Q: Which surface of the target, an antitoxin from the Rhizobium/Agrobacterium group, does this nanobody cover?

Target sequence: MRTVMFSKARDELASLLDEVANDRTAIEIMRRDKASAILIDKREYEGMLETLYLMSTPANAKRLMDAIENANSGKVEYHDLID

Starting nanobody: QVQLVESGGGLVQPGGSLRLSCAASGSDFRPASMGWYRQAPGKQRELVAHITLLGSTKYADSVKGRFTISRDNAKNTVYLQMNSLKPEDTAVYYCNEILTLYGFGISRPLEIPSSWGQGTQVTVSS

The two are predicted to dock like this:
């Protein structure tokens, strides 16, 4: 994970937003004497929250694990997401 | 096994409105992302609306501005409000679970396949 200082993030925010969207990687934004923050693509963040949500009950977790197993054996359909 | 039941279809005149509902039978189904699909005779099934766990929505260009997907987590139900209906909206409408999982360094979503229900017929005719 890349780390950038606040001043660079302020000056280059548009390019950093493009970077996290294109590369699907997170960027740490550091500030002097203040808590750091993470810049992350929205899709990555929602995916992490949905994974945690599904793992919170045994029934959902089983459904998720079954689907991953089917994907690994090629038993899945791809559906294009619309913008 | 999850069973999804679509309802609310019918015959309507052009310019009319319908509200579709999608409910799961069984007590343990708590989906993250859901979508509405449609299939016209002789055509492939297409995704027309998508709602995420946090309520973010996306639409096919053909329905944007006319259709609204929503969810009621207390009732575990997903809706499709269809306004300004056109003859080309005539199809069987289906709901289904979509899981788009993104991890750091993963370039593609993982989609969870699910079983299709019977659908609900929407017919737009003068």
């Amino acid at each position: 994970m890349r780390t950038v200082m606040f001043s660079k993030a302020r000056d280059e925010l548009a390019s950093l937003l493009d970077e996290v969207a294109n590369d699907r990687t997170a960027i740490e934004i550091m500030r002097r004497d203040k808590a750091s923050a993470i810049l992350i693509d929205k899709r990555e963040y929602e995916g992490m929250l949905e994974t945690l949500y599904l793992m919170s009950t045994p029934a959902n977790a089983k459904r998720l694990m079954d689907a991953i197993e089917n994907a690994n054996s090629g038993k899945v359909e791809y559906h294009d997401l619309i913008d | 096994q999850v069973q999804l039941v679509e309802s609310g279809g019918g015959l309507v005149q052009p310019g009319g409105s319908l509200r579709l509902s999608c409910a799961a039978s069984g007590s343990d189904f708590r989906p993250a992302s859901m979508g509405w699909y449609r299939q016209a005779p002789g055509k492939q099934r297409e995704l027309v609306a998508h709602i995420t766990l946090l309520g973010s929505t996306k639409y096919a260009d053909s329905v944007k501005g006319r259709f609204t997907i929503s969810r009621d987590n207390a009732k575990n139900t997903v809706y499709l409000q269809m306004n300004s209906l056109k003859p080309e909206d005539t199809a069987v409408y289906y709901c289904n679970e979509i899981l788009t999982l993104y991890g750091f360094g993963i370039s593609r979503p993982l989609e969870i396949p699910s079983s299709w229900g019977q659908g609900t017929q929407v017919t737009v005719s003068s």

A: It covers a helical stretch and the loop that ends the target sequence. The nanobody's binding loops, CDR1, CDR2 and CDR3, meet the helices between the target's Lys42 and Ala67, while framework residues and part of CDR2 lie against its tail, from His79 to Asp83. All structures and binding outcomes here are a model's predictions about the interface, not measurements.

Q: Each step starts from the working design, the best so far. Is the nanobody a worse binder after P31R?

A: Yes, it is predicted to bind worse. Pro31 in CDR1 only grazes the target's Tyr53 and Arg63, yet with arginine the nanobody cannot be placed with confidence. Proline may matter more for shaping the loop than for touching the target.

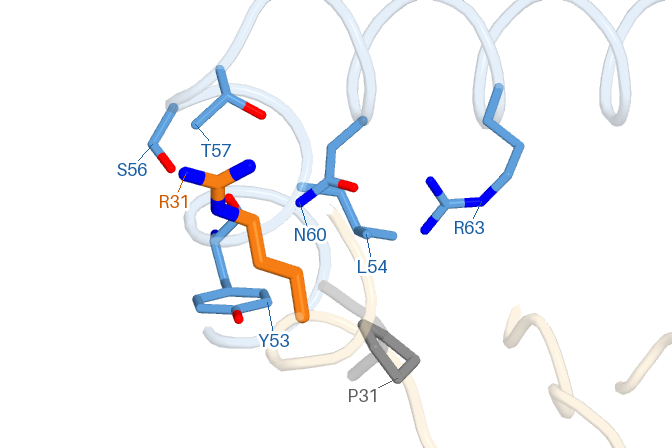
P31R is laid onto the earlier pose near target Tyr53, Asn60 and Arg63, with the old side chain gray, the new one orange and target residues blue. Only one of the repeated predictions is pictured each time, with dashes for its possible hydrogen bonds; the discussion ignores those that don't recur across predictions.

Q: Suppose L101R were present. Would binding be poorer?

A: Yes, the prediction is poorer. Leu101 in CDR3 lightly brushes the target's Thr51, and the arginine variant has no reliable pose. The site may prefer an uncharged, oily side chain, though so faint a contact explains little.

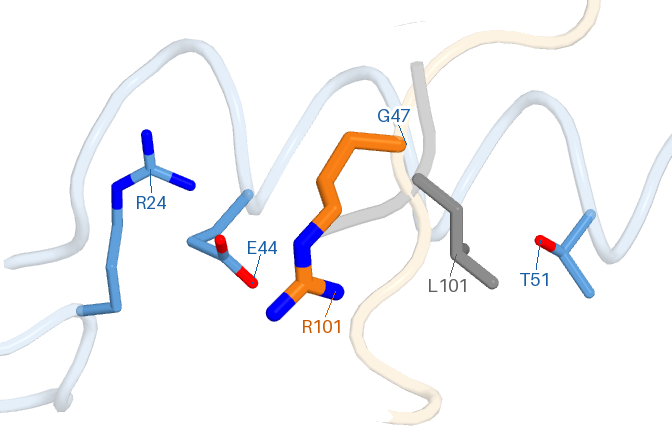
L101R is shown with target Arg24, Glu44, Gly47 and Thr51.

Q: How does L99D together with Y102L rank against the working design?

A: Below it in predicted binding. In CDR3, Leu99 rests on the target's Leu54, while Tyr102 skims its Glu44, Gly47 and Met48. After both swaps the binding position is uncertain. Burying aspartate's charge beside a leucine could be costly, but this step cannot apportion the blame.

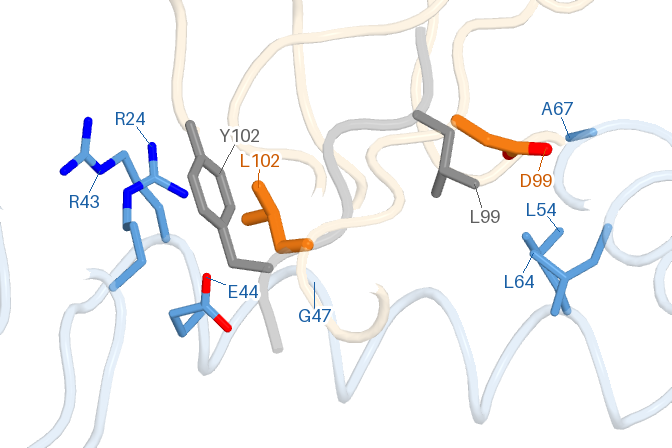
L99D and Y102L appear with target residues including Glu44, Gly47, Leu54 and Leu64.

Q: Does I112W make it a worse binder?

A: No, it is expected to bind about the same, and Ile112 stays. This CDR3 residue sits against the target's Ala67, and tryptophan reaches Arg63 as well. Elsewhere, binder Arg108 gains a salt bridge to target Asp80, while binder Leu99 leaves target Leu54. Such gains and losses may cancel.

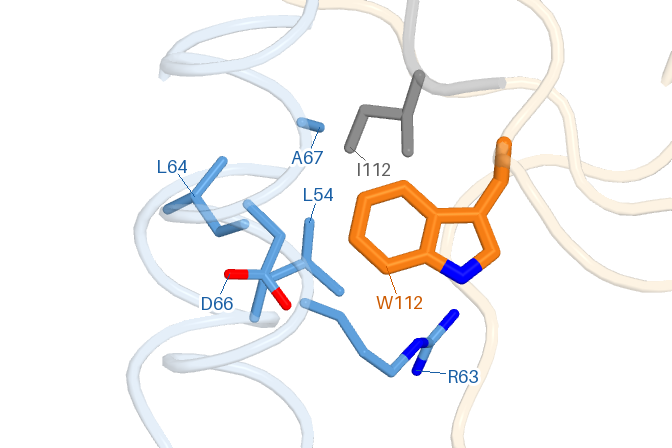
I112W is shown near target Leu54, Arg63 and Ala67.

Q: Would L53G give a poorer binder?

A: Yes, a poorer one in the model. Leu53 in CDR2 lies against the target's Glu50 and Tyr53, and its backbone hydrogen-bonds to that glutamate. With glycine, no convincing complex emerges. Removing the side chain probably costs packing and loosens the backbone.

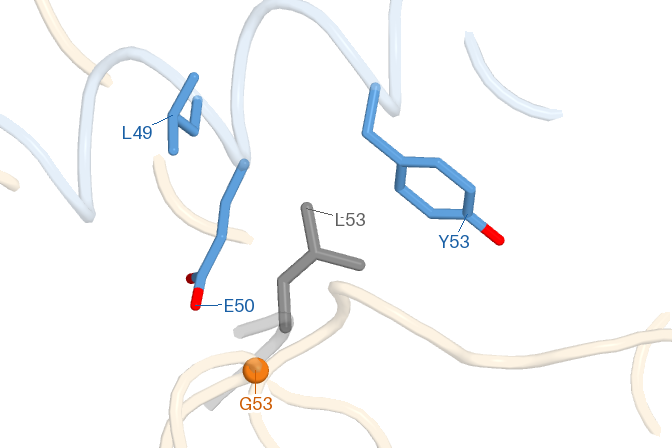
L53G is shown with target Leu49, Glu50 and Tyr53.

Q: Where does K58N rank?

A: Above the working design in predicted binding, so it is carried forward. Lys58 in CDR2 contacts the target's Ile82 and Asp83, whereas asparagine keeps only Ile82. Target Leu54 also trades binder Leu99 for Ala32. These contacts do not explain the gain, since lysine would ordinarily suit a nearby aspartate.

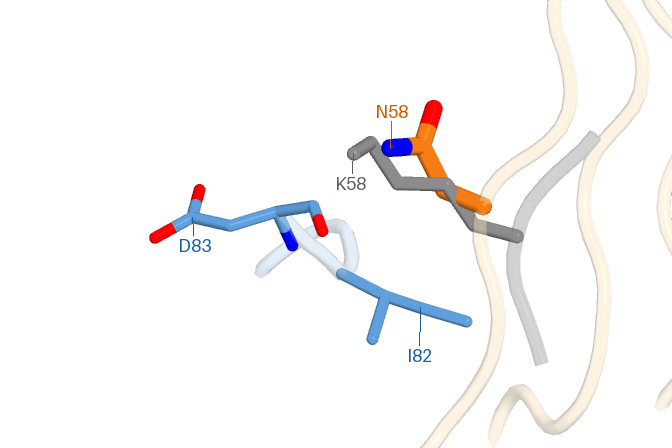
K58N is shown beside target Ile82 and Asp83.

Q: Is binding worse after E111Y?

A: No, it is predicted to be better, and the swap is kept. Glu111 in CDR3 hardly reaches the target's His79. Tyrosine lies along His79, Asp80 and Leu81 of that tail and makes a backbone-to-backbone hydrogen bond with His79, which also gains a hydrogen bond from the binder's framework Tyr37. A neutral ring plausibly suits this acidic, partly oily segment better than another negative charge.

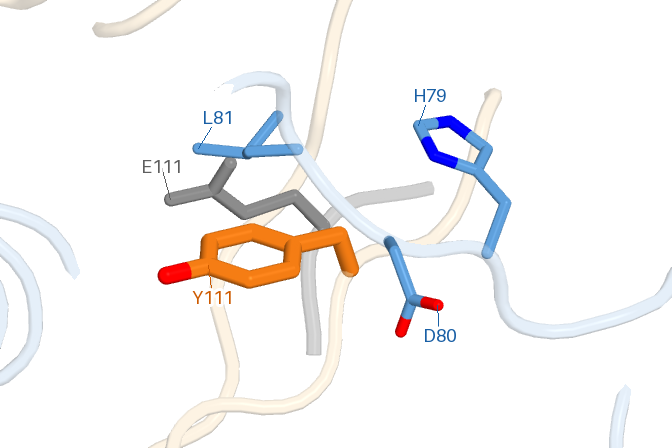
E111Y is shown with target His79, Asp80 and Leu81.

Q: Suppose A32L were added. Would the nanobody bind more poorly?

A: Yes, far more poorly, by prediction. Ala32 in CDR1 nestles against the target's Glu50 and Tyr53, and leucine leaves no trustworthy pose. There may be room for little more than alanine's methyl group.

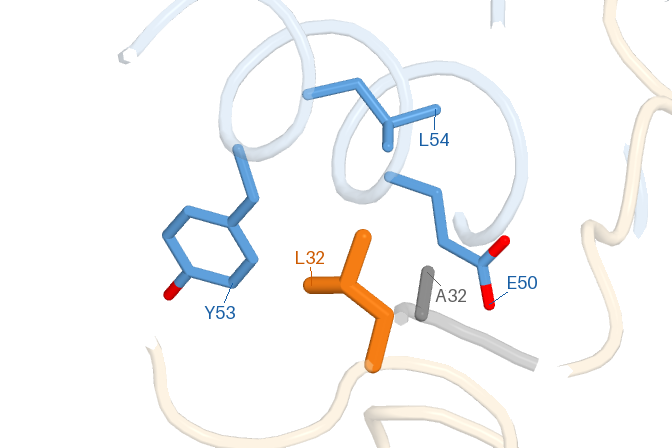
A32L is shown with target Glu50, Tyr53 and Leu54.

Q: How should Y111D be ranked?

A: Far below the working design in computed binding. Aspartate still touches the target's His79, but loses tyrosine's backbone bond and its contact with Asp80 and Leu81. It also sits near target Glu77, where like charges probably repel. The binder's Tyr37 and Leu47 lose contacts with the tail too.

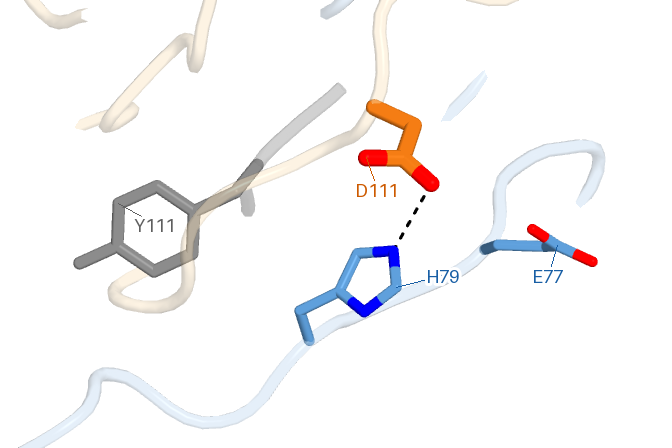
Y111D is shown near target Glu77 and His79, with the old binder laid onto the new pose.

Q: Is it a worse binder with both S56T and L101F?

A: No, it is modelled as better, and both swaps join the working design. In CDR2, Thr56 preserves serine's hydrogen bonds to the target's Lys42 and Glu46. In CDR3, Leu101 by now rests on target Ile68, and phenylalanine spans both Leu64 and Ile68. Fuller cover of that hydrophobic patch could be the reason, but neither swap is tested alone.

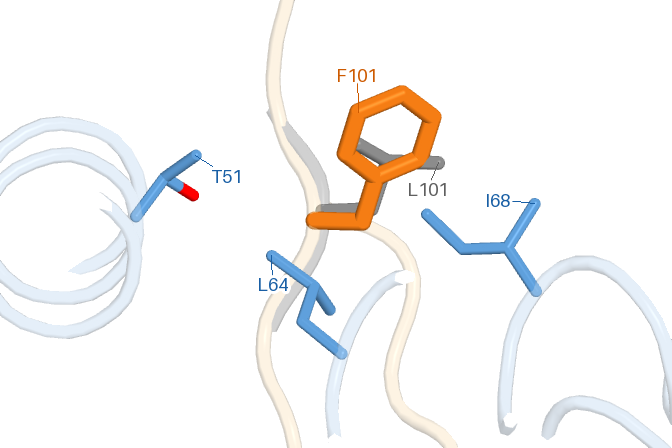
L101F is shown with target Thr51, Leu64 and Ile68.

Q: Would Y111E make it poorer?

A: Yes, predicted binding is far poorer. The restored glutamate makes only glancing contact with the target's His79, giving up tyrosine's backbone bond and packing along the tail. Binder Tyr37 loses its hold on His79 too. Both acidic residues fare badly here, which supports a preference for the neutral ring.

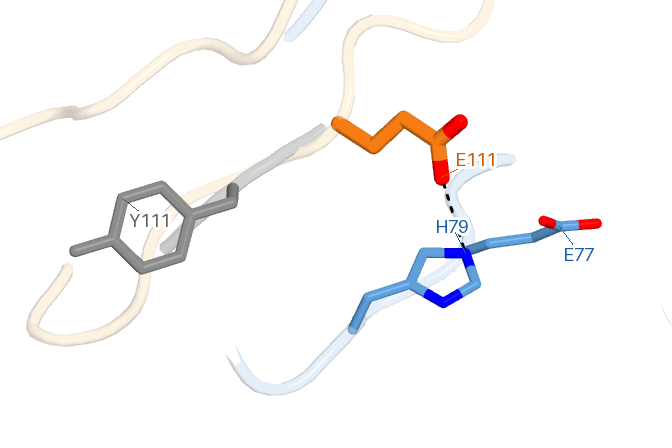
Y111E is shown near target Glu77 and His79, with the old binder laid onto the new pose.

Q: Where does A32V stand against the working design?

A: Far below it in the predictions. Valine keeps alanine's contacts with the target's Glu50 and Tyr53 and adds its Leu54. However, binder Phe29 leaves target Arg63, and binder Arg30 loses its backbone hydrogen bonds to target Tyr53 and Asn60. The extra bulk seems to unseat the neighbouring part of CDR1.

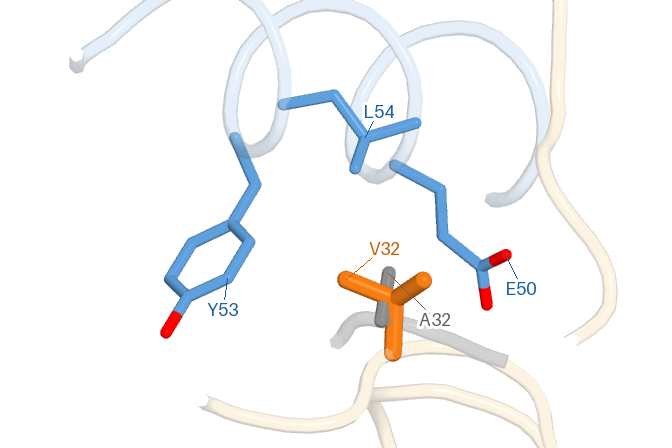
A32V is shown with target Glu50, Tyr53 and Leu54.

Q: Does it bind worse after S33G with T100M?

A: Yes, it is expected to bind far worse. Ser33 in CDR1 and Thr100 in CDR3 both hydrogen-bond to the target's Glu50. Thr100 also lies against target Gly47 and has a backbone hydrogen bond with target Thr51. The replacements only skim this surface. Depriving Glu50 of hydroxyl partners is a likely cost, despite new contacts at target Asp83, but each swap's share is unknown.

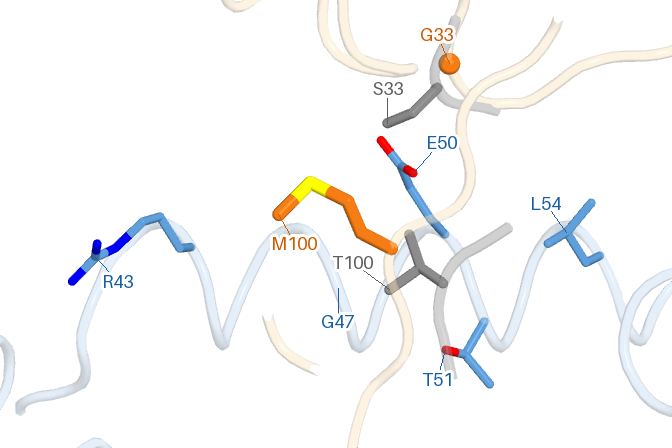
S33G and T100M are shown near target Gly47, Glu50 and Thr51.

Q: Suppose Y102L and R108I were present. Would binding suffer?

A: Yes, greatly, according to the model. In the working design's CDR3, Tyr102 covers the target's Glu44, Gly47 and Met48, with a hydrogen bond to Glu44 and a backbone one to Thr51. Leucine retains only the Gly47 and Met48 contacts. Binder Arg108 presses against the like-charged target Arg24, whereas isoleucine finds no lasting partner. The lost tyrosine bonds may outweigh any relief from repulsion, although the swaps are not separated.

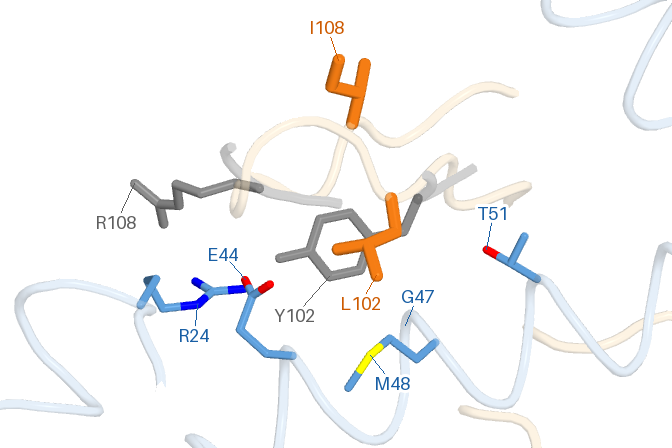
Y102L and R108I are shown with target Arg24, Glu44, Gly47, Met48 and Thr51.

Q: How does P31Y rank?

A: Below the working design in predicted binding. Tyrosine settles against the target's Tyr53, which proline only grazes, but binder Phe29 loses target Arg63 and binder Arg30 loses its backbone bonds. Together with P31R, this suggests that proline's rigidity holds CDR1 in a useful shape.

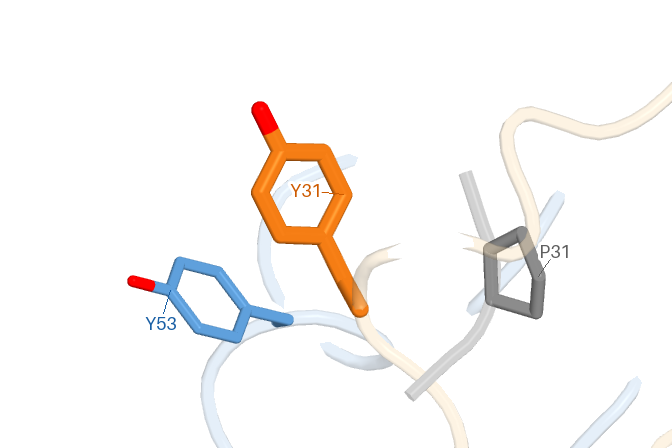
P31Y is shown beside target Tyr53, with the old binder laid onto the new pose.

Q: Is the nanobody worse after L99P?

A: Yes, its modelled binding is far worse. Leu99 now fits among the target's Leu54, Arg63 and Leu64, and the proline variant cannot be positioned reliably. Proline lacks leucine's reach and restricts the backbone, so it may both empty this site and distort CDR3.

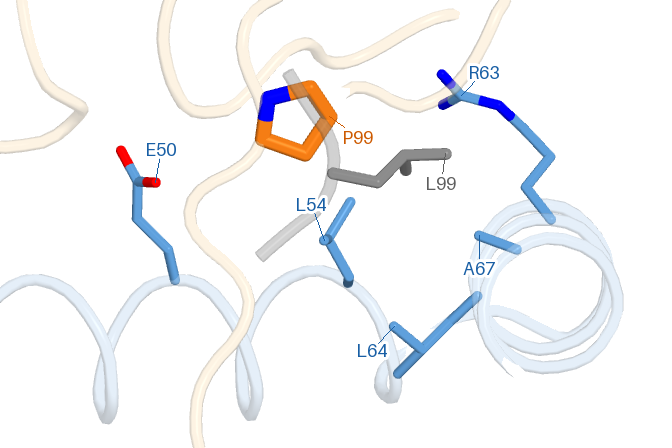
L99P is shown with target residues including Leu54, Arg63 and Leu64.

Q: Would A32H make a poorer binder?

A: Yes, the prediction is poorer. Compared with alanine, histidine keeps the target's Tyr53 but trades Glu50 for Leu54. Binder Arg30 finds new contacts, including target Ser56 and Thr57, yet loses its backbone bonds, and binder Phe29 again leaves target Arg63. Every larger residue tried here does worse, though histidine costs less than valine or leucine, so size is probably not the whole explanation.

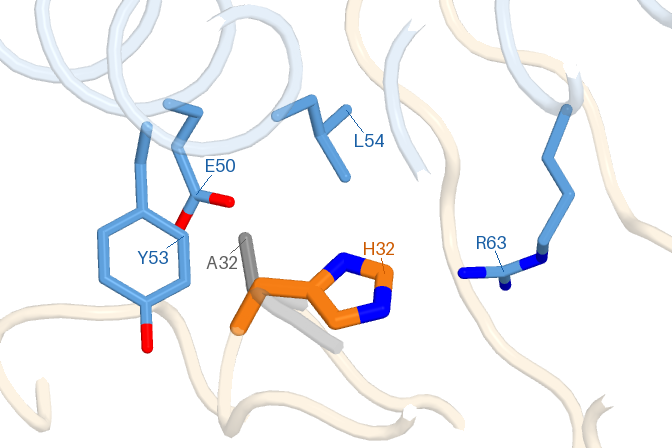
A32H is shown with target Glu50, Tyr53, Leu54 and Arg63.

Q: Which design comes out best overall?

A: The one carrying S56T, K58N, L101F and E111Y. It is predicted to bind far better than the starting nanobody, with moderate confidence in the modelled interface.

Final sequence: QVQLVESGGGLVQPGGSLRLSCAASGSDFRPASMGWYRQAPGKQRELVAHITLLGTTNYADSVKGRFTISRDNAKNTVYLQMNSLKPEDTAVYYCNEILTFYGFGISRPLYIPSSWGQGTQVTVSS

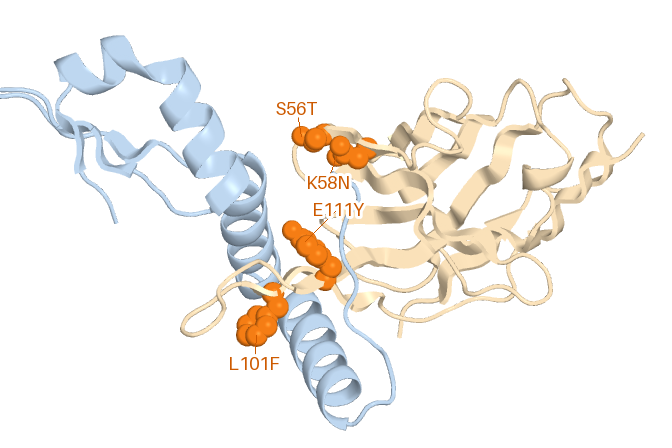
The whole final complex has the target in pale blue and the binder in pale orange, with side chains that differ from the start as orange spheres.

Q: What does this target want from a binder?

A: Along the target's tail, the predictions favor tyrosine at binder position 111, with its backbone paired to target His79 and the binder's Tyr37, Leu47 and His50 in support. They also prefer asparagine to lysine at position 58, for unclear reasons.

On the helices, they favor hydrophobic side chains, the binder's Leu99, Phe101 and Ile112, over the target's Leu54, Leu64, Ala67 and Ile68, and binder Leu53 against target Tyr53. The target's glutamates appear to want hydroxyl partners from the binder: Tyr102 for Glu44, Thr52 and Thr56 for Glu46, and Ser33 and Thr100 for Glu50. That reading, like the case for Phe101, rests on contacts and paired swaps.

In the binder, the predictions disfavor acids at 111, arginine at 101, proline at 99 and glycine at 53. They favor keeping Pro31 and the small Ala32, where a bulkier residue can gain a contact of its own while costing CDR1 its backbone hydrogen bonds to the target's Tyr53 and Asn60.